# Editing an antibody Fv against a PqqD family protein

The starting design is an antibody Fv that sits against a PqqD family protein from Rhodospirillum rubrum, using CDR-H1, CDR-H2 and nearby framework residues of VH. All structures and binding effects described here are computed, and none has been tested by experiment.

Target: MERRPDHSKDFAFMITLASRIAIRPGLMAREIDDEMVMMDIESGQYFTLDGVGTEVWRLLGQPIQVSTLGDRLMELYEGDRTAIDADLLRFLESLLEKRLIEIRP

Starting design: VH: DVQLQESGPSLVKPSQTLSLTCSVTGDIDPLQKWSWIRKFPGNRLEYMGYVELVNVPTYNPSLKSRISITRDTSKNQYYLDLNSVTTEDTATYYCANWRPDYWGQGTLVTVSA VL: DIVLTQSPATLSVTPGNSVSLSCRASQSVSNKLHWYQQKSHESPRLLIKYASFLESGIPSRFSGSGSGTDFTLSINSVETEDFGMYFCQQRESDFFTFGGGTKLEIK

Predicted complex (target, then binder):
Amino acid sequence: MERRPDHSKDFAFMITLASRIAIRPGLMAREIDDEMVMMDIESGQYFTLDGVGTEVWRLLGQPIQVSTLGDRLMELYEGDRTAIDADLLRFLESLLEKRLIEIRP
Amino acid sequence: DVQLQESGPSLVKPSQTLSLTCSVTGDIDPLQKWSWIRKFPGNRLEYMGYVELVNVPTYNPSLKSRISITRDTSKNQYYLDLNSVTTEDTATYYCANWRPDYWGQGTLVTVSA
Amino acid sequence: DIVLTQSPATLSVTPGNSVSLSCRASQSVSNKLHWYQQKSHESPRLLIKYASFLESGIPSRFSGSGSGTDFTLSINSVETEDFGMYFCQQRESDFFTFGGGTKLEIK
């Protein structure tokens, strides 16, 4: 029996297609050689993205609704919209957990 | 810890499509890129390609006309399809992460009439 | 394509002796050269990343050196568990490539 019973239940994403998200204001970011390097100004922690992750980060330059971000990815990449949305939601949840983005009202 | 397991046929006839599945378990990073690598008889390794976020692939140019690598995030699986195989495609096929840091156990696929 | 040439193709050694394995790149890969070991019936294992950084859990008798086009993997005091294939890999280009391998075998 697991000691964390809420993991045996369905997880709900904190971010949905309707969510509006933005880069957290306490970060510095620089693009170096097709990688995005981000630093939390107060803690000095570093984070990096590359490939498609860097492209998604570029699209977060202004606050944006997740469904709109999905629309932009459909313009850039071939693929199924449902698959793009699923990948996007998982990726954005990871950024939220690392405190790199925030949900805006 | 991440674990990778290849599955699929061990014998494929020439001109057919070789289709393999990699099942991933453990602490899966959503940013991870998933690759296929093969080892020929004679111990030569070939990096075949990888797939990343939103099913964006990057392929070895020597294979580009006949390879497809895709992922299904909902199943934590990714796939290799290699079309129009010949006996020269006989190899042990490994799934791995992008660089790679970790590999599956490998599966021997023989292409023979 | 960046071609990696490994030499020798086969290296026979008595346990306890030290060896060096060479990897030469057809063009500079700066420090983006990595070393893998593959023993019989096992999957490859990363040994050295970025030319000289030992992967966690790898014994300190392994070391790497070089930059640009010429790289060396050294094994100080070879142990019986070290026999197998050794491959270098470059990650400078988008199309990662491996060397042809060096087989380390018991003399």

Numbering is sequential along each chain and follows no antibody scheme. Binder residues carry the prefix VH or VL, and residues without a prefix belong to the target.

In CDR-H1, VH P30 rests against R90, VH L31 lies on L49 and F91, and VH K33 forms a salt bridge with D50. In CDR-H2, VH E52 hydrogen-bonds to the backbone of V52, while VH L53, VH V54 and VH V56 cover a largely hydrophobic patch that includes the target's V52, Y77, I84 and F91. From the framework, VH R71, VH T73 and VH N76 add polar contacts to a helix carrying D87 and R90. This design is the first reference, and any mutant that improves on the reference replaces it.

## 1. VH K33R

The edit VH K33R puts arginine in place of the lysine that pairs with D50. The mutant is predicted to bind far worse, so the reference stays.

No reliable pose emerges, which leaves no contacts to explain the loss. Keeping the charge does not guarantee that an edit is tolerated.

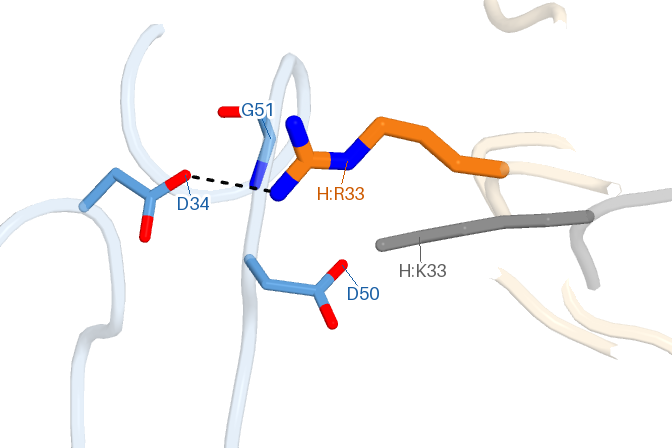
VH K33R is shown near D34, D50 and G51, with the old side chain in gray, the new one in orange and target residues in blue. These views use one predicted model apiece and draw its polar contacts as dashes; the text goes by what most predictions agree on, which may be fewer bonds.

## 2. VH K33R and VH V54F

Here VH K33R, at the D50 salt bridge, comes with VH V54F. The old valine touches Y77 and I84, and its backbone hydrogen-bonds to D87. Predicted affinity is higher, and both edits enter the reference.

The arginine pairs with D50. The phenylalanine keeps the valine's contacts and also lies against V52, V56, L73, D87 and L88, probably filling a hydrophobic pocket that valine only covers. Since this edit is the sole difference from mutant 1, it accounts for the recovery in the arginine background.

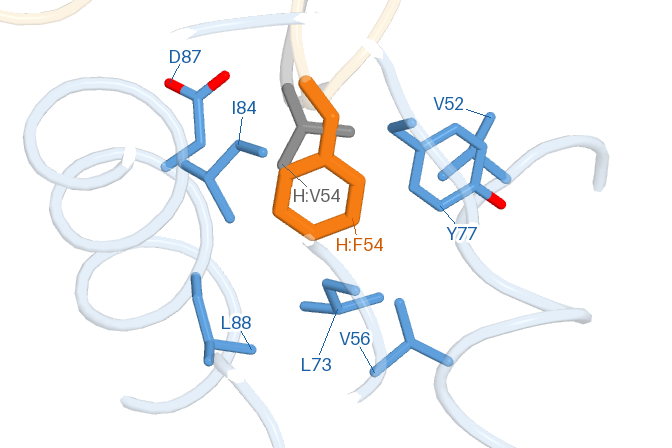
VH V54F is shown among the target's V52, V56, L73, Y77, I84, D87 and L88.

## 3. VH F54I

VH F54I exchanges the ring in that pocket for a smaller, branched side chain. This mutant is predicted to bind more weakly and is set aside.

Isoleucine retains V52, L73, Y77, I84 and the backbone bond to D87, but does not reach V56 or L88. Less complete filling is a plausible cost in this background.

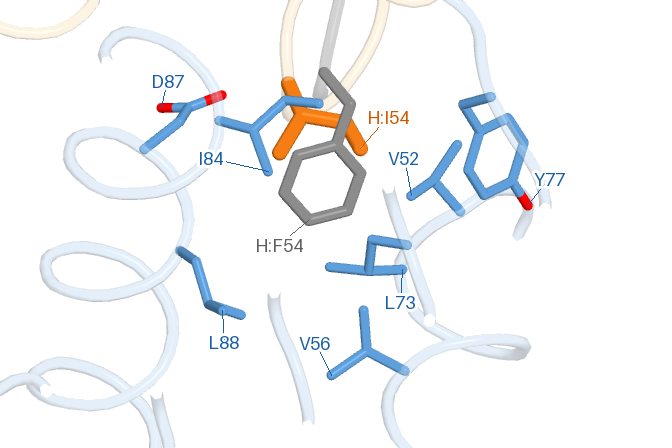
VH F54I appears with the surrounding target residues, including V56, L73, Y77 and L88.

## 4. VH R33E, VH F54P and VH N55Q

VH R33E reverses the charge facing D50, VH F54P replaces the pocket ring, and VH N55Q lengthens a residue that only grazes D87. The combination is computed to be strongly unfavorable, and none of it is kept.

The mutant has no dependable pose. Glutamate may repel D50, and proline restricts the loop and lacks a backbone NH to donate, but these effects cannot be separated.

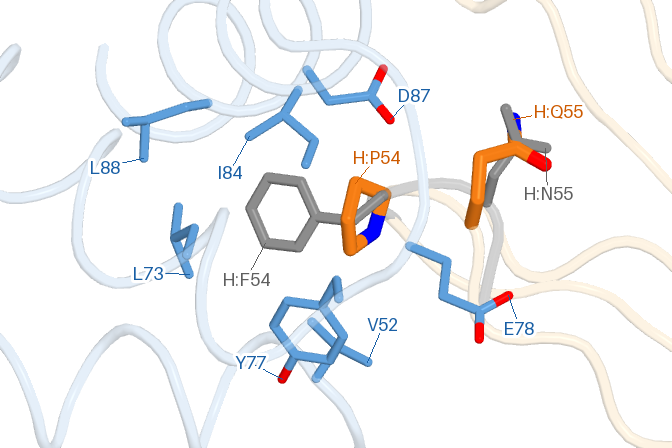
VH F54P and VH N55Q are shown near Y77, I84 and D87, with the mutant laid onto the reference pose.

## 5. VH F54Y

VH F54Y adds a hydroxyl to the ring that reaches V56, L73 and L88. Predicted affinity is about the same, and the reference keeps phenylalanine.

The pose shifts, with tyrosine touching Y77 and I84 and hydrogen-bonding to D87. Neighboring CDR-H2 residues lose some packing, while VH D27 pairs with K98, VH D29 meets F91 and VH L31 meets V52. The hydroxyl may fit poorly in the nonpolar pocket, with the new CDR-H1 contacts compensating.

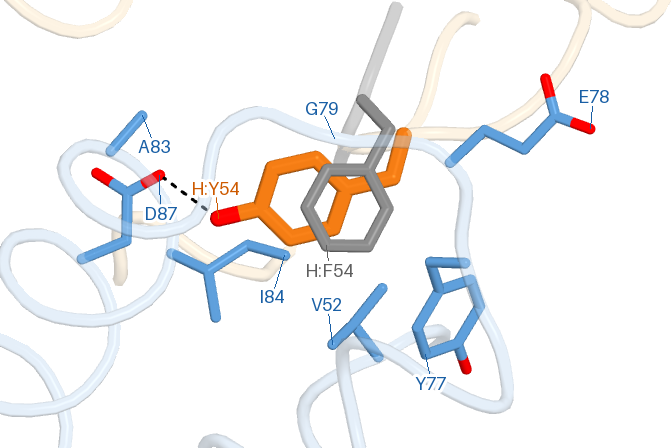
VH F54Y is shown near Y77, I84 and D87, with the old binder laid onto the new pose.

## 6. VH R33S

With VH R33S, the arginine paired with D50 becomes small and neutral. The edit is expected to reduce affinity, so arginine stays.

Serine makes no lasting contact with the target. The likely cost is the salt bridge, for which it has neither the length nor the charge.

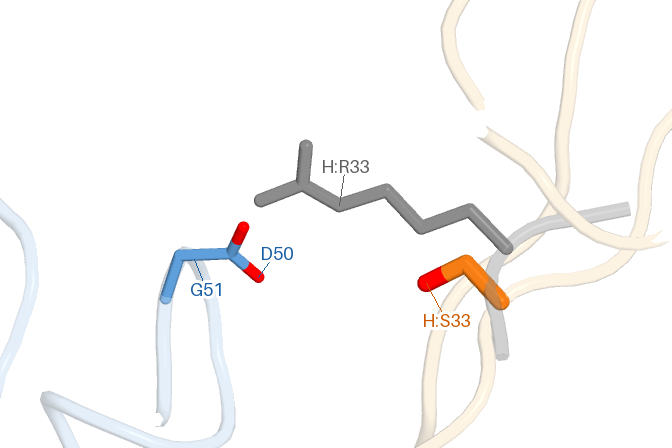
VH R33S is drawn beside the target's D50 and G51.

## 7. VH L31Y

VH L31Y places an aromatic ring where leucine lies on L49 and F91. The mutant is predicted to bind more tightly and becomes the reference.

Tyrosine touches the same residues, perhaps offering them a broader surface. Elsewhere VH D29 gains a salt bridge with K98, while VH T73 and VH N76 lose hydrogen bonds to R90, so part of the benefit may be indirect.

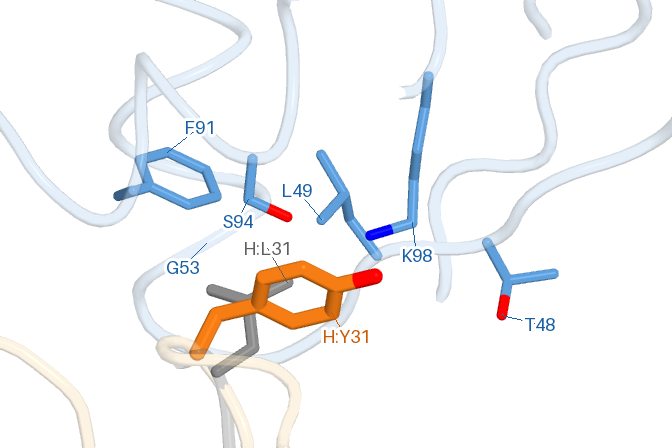
VH L31Y is shown with T48, L49, G53, F91, S94 and K98 of the target.

## 8. VH F54I

VH F54I now replaces the pocket ring in a reference carrying VH Y31. Predicted affinity is far lower, and the edit is dropped.

Isoleucine touches V52, Y77 and I84 and keeps the backbone bond to D87, but misses L73 as well as V56 and L88. This apparently shallower fit may explain the larger penalty, which comes despite a new contact between VH W98 and D50.

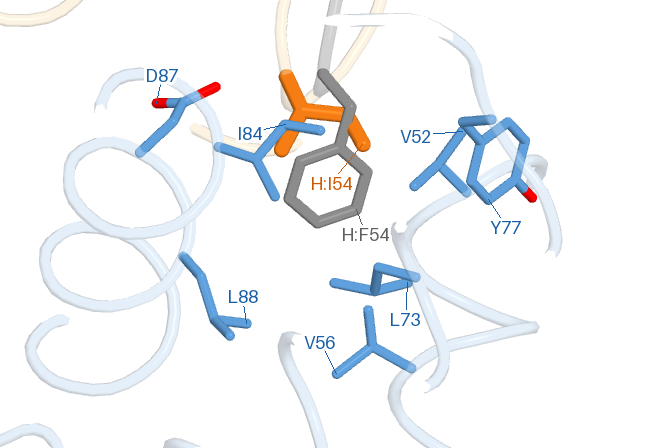
VH F54I is drawn amid the target's V52, V56, L73, Y77, I84, D87 and L88.

## 9. VH Y31I, VH L53M and VH N55K

VH Y31I removes the ring on L49 and F91, VH L53M alters a residue touching V52, D87 and F91, and VH N55K adds charge where asparagine brushes D87. Together they are computed to be unfavorable, leaving the reference unchanged.

Isoleucine keeps F91 but trades L49 for G53, methionine retains the leucine's partners, and lysine lies along V52 and Y77. Salt bridges appear from VH R71 to D87 and from VH R99 to D50, while VH E52 loses its hold on V52 and VH P30 leaves R90. The losses may outweigh the gains, though no single edit can be blamed.

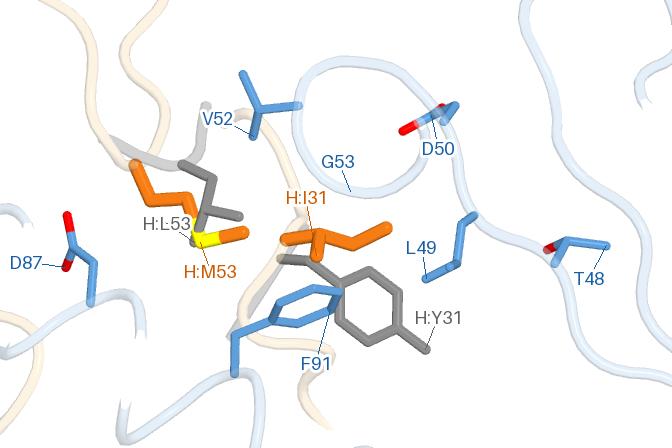
VH Y31I and VH L53M are shown near the target's L49, V52, G53, D87 and F91.

## 10. VH Q32H, VH W98G and VH R99K

VH Q32H and VH R99K change residues with no stable target contact, and VH W98G removes a tryptophan that only skims D50. This mutant is predicted to bind better, and all three edits pass into the reference.

Histidine settles against T48, L49 and D50, hydrogen-bonding to both the side chain and backbone of T48. Lysine forms a salt bridge with E35, and glycine remains marginal. VH R33 now pairs with D34 and makes a backbone hydrogen bond to D50. VH Y31 trades L49 for S94, and VH P30 loses its packing. The added polar contacts probably help, but the credit belongs to the edits as a group.

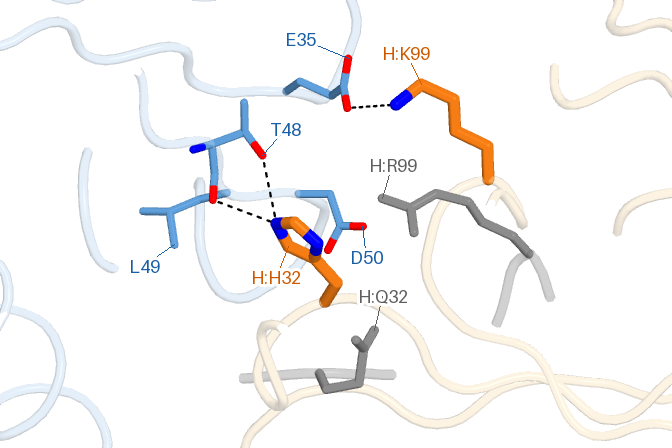
VH Q32H and VH R99K appear with the target's E35, T48, L49 and D50.

## 11. VH P30I

VH P30I replaces a proline that now has no persistent contact with the target. Predicted affinity is lower, so proline is retained.

Isoleucine reaches S94, but VH Y31 loses that contact and VH H32 loses its bond to the T48 backbone. K98 switches from VH D29 to VH D27, and D87 gains bonds from VH F54 and VH R71. Proline may serve by shaping the loop for its neighbors.

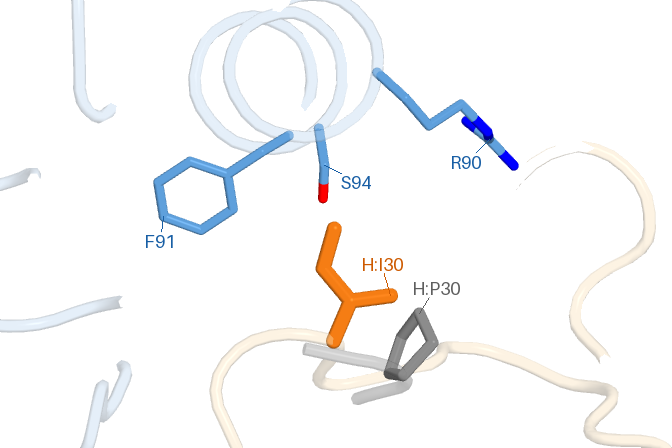
VH P30I is shown beside the target's R90, F91 and S94.

## 12. VH D29I, VH F54I and VL F53T

VH D29I removes the partner of K98, VH F54I replaces the pocket ring, and VL F53T alters a CDR-L2 residue with no regular contact. The set is expected to reduce affinity sharply and is not carried forward.

In a shifted pose, VH I29 lies on F47, L49 and F91, VH I54 falls short of V56 and L88, and VL T53 remains unengaged. Some contacts form elsewhere, but VH H32 loses a hydrogen bond to T48 and VH R33 loses D34. Disruption of these polar contacts may contribute.

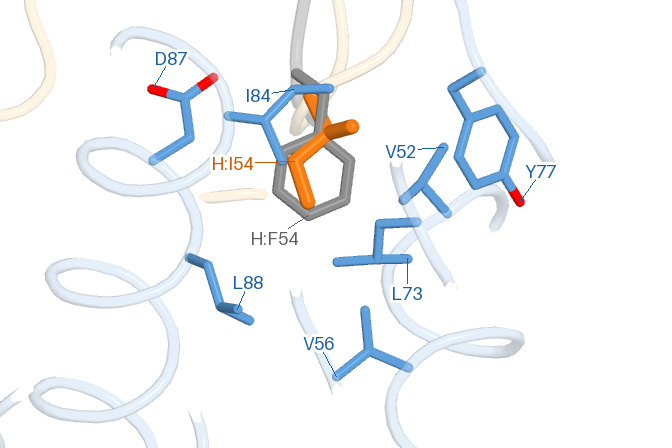
VH F54I is shown with nearby target residues, including V52, L73, Y77 and I84.

## 13. VH P30I, VH F54I and VH P100L

VH P30I and VH P100L replace prolines without firm target contacts, while VH F54I changes the ring that reaches V56 and L88. The mutant is predicted to bind much more weakly, and the reference stands.

The pose moves. VH I30 meets F47 and T48, VH I54 touches V52, L73, I84 and D87, and VH L100 finds no steady partner. VH Y31 loses F91 and S94, and VH H32 loses the T48 backbone. As in mutant 11, a disturbed CDR-H1 is a possible cause, although the edits are not separated here.

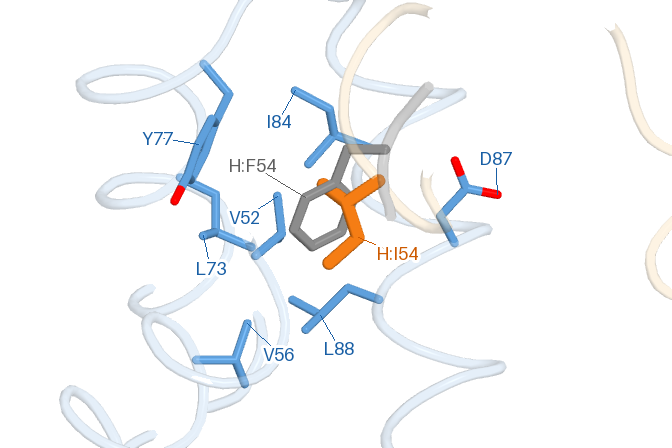
VH F54I appears among target residues including V52, L73, I84 and D87.

## 14. VH D29N, VH L53R and VH V56F

VH D29N neutralizes the partner of K98, VH L53R puts a charge where leucine touches V52 and F91, and VH V56F enlarges a residue resting on V52 and Y77. Predicted affinity is far lower, and the edits are discarded.

Without a trustworthy pose, any explanation is tentative. A lost salt bridge, a charge against nonpolar surface and crowding by the ring could each play a part.

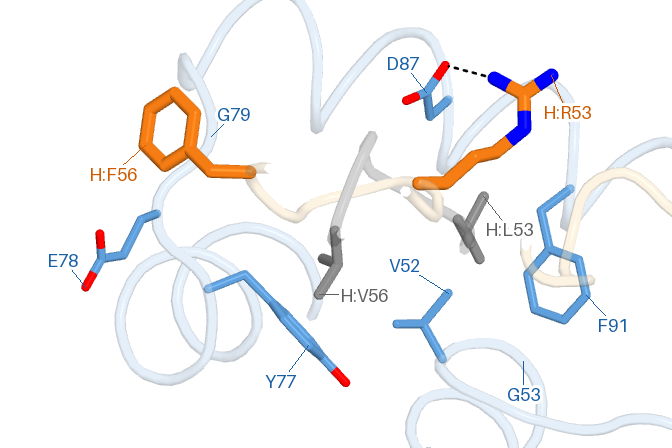
VH L53R and VH V56F are drawn near the target's V52, Y77, D87 and F91.

## 15. VH F54I

VH F54I is made alone in the reference from mutant 10, where the ring still reaches V56, L73 and L88. The mutant is predicted to bind about equally well, so the reference is retained.

Isoleucine again misses V56 and L88, but makes a backbone hydrogen bond to D87. Salt bridges form from VH R71 to D87 and from VL R91 to E35. VH E52 loses its bond to the V52 backbone and sits near D34 instead of D50. The new bonds may offset the lost packing, and comparison with mutants 3 and 8 shows how an edit's predicted cost depends on its background.

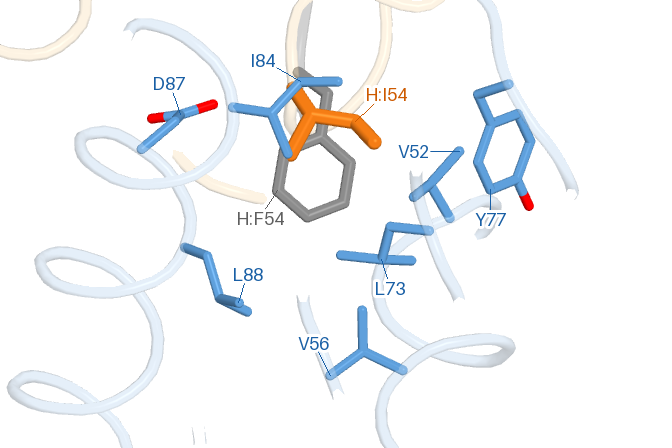
VH F54I is shown against the target's V52, V56, L73, Y77, I84, D87 and L88.

## The final design and what the target wants

The best design is mutant 10, which is predicted to bind far better than the start. Its edits, all in VH, are L31Y, Q32H, K33R, V54F, W98G and R99K.

Final design: VH: DVQLQESGPSLVKPSQTLSLTCSVTGDIDPYHRWSWIRKFPGNRLEYMGYVELFNVPTYNPSLKSRISITRDTSKNQYYLDLNSVTTEDTATYYCANGKPDYWGQGTLVTVSA VL: DIVLTQSPATLSVTPGNSVSLSCRASQSVSNKLHWYQQKSHESPRLLIKYASFLESGIPSRFSGSGSGTDFTLSINSVETEDFGMYFCQQRESDFFTFGGGTKLEIK

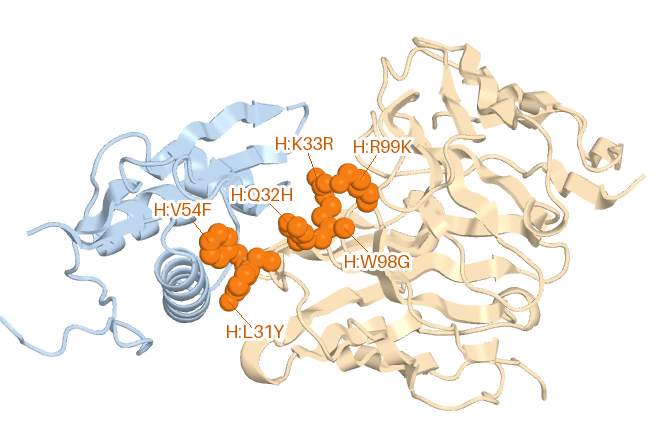
The whole final complex shows the target in pale blue and the binder in pale orange, with side chains that differ from the start as orange spheres.

The confidently modeled final interface rests mainly on CDR-H1 and CDR-H2. The predictions favor phenylalanine at VH 54, in the pocket lined by V52, V56, L73, Y77, I84 and L88, flanked by nonpolar VH L53 and VH V56. Tyrosine at VH 54 is roughly equivalent in a shifted pose, while isoleucine ranges from neutral to strongly unfavorable. At VH 31, against F91, tyrosine is favored over leucine.

Around this hydrophobic center, the favored design complements the target's polar groups. Positive side chains face its acidic residues: VH R33 at D34 and near D50, VH K99 at E35, and VL K32 at D33. VL Y50 hydrogen-bonds to E35, VH H32 hydrogen-bonds to T48, and VH D29 pairs with K98, though none of these three is tested alone.

The predictions argue against serine at VH 33 and against replacing VH P30 with isoleucine, and arginine at VH 33 fares badly when VH 54 is still valine. On the weaker evidence of combined edits, they also discourage an acid at VH 33, proline at VH 54, arginine at VH 53 and loss of the charge at VH 29.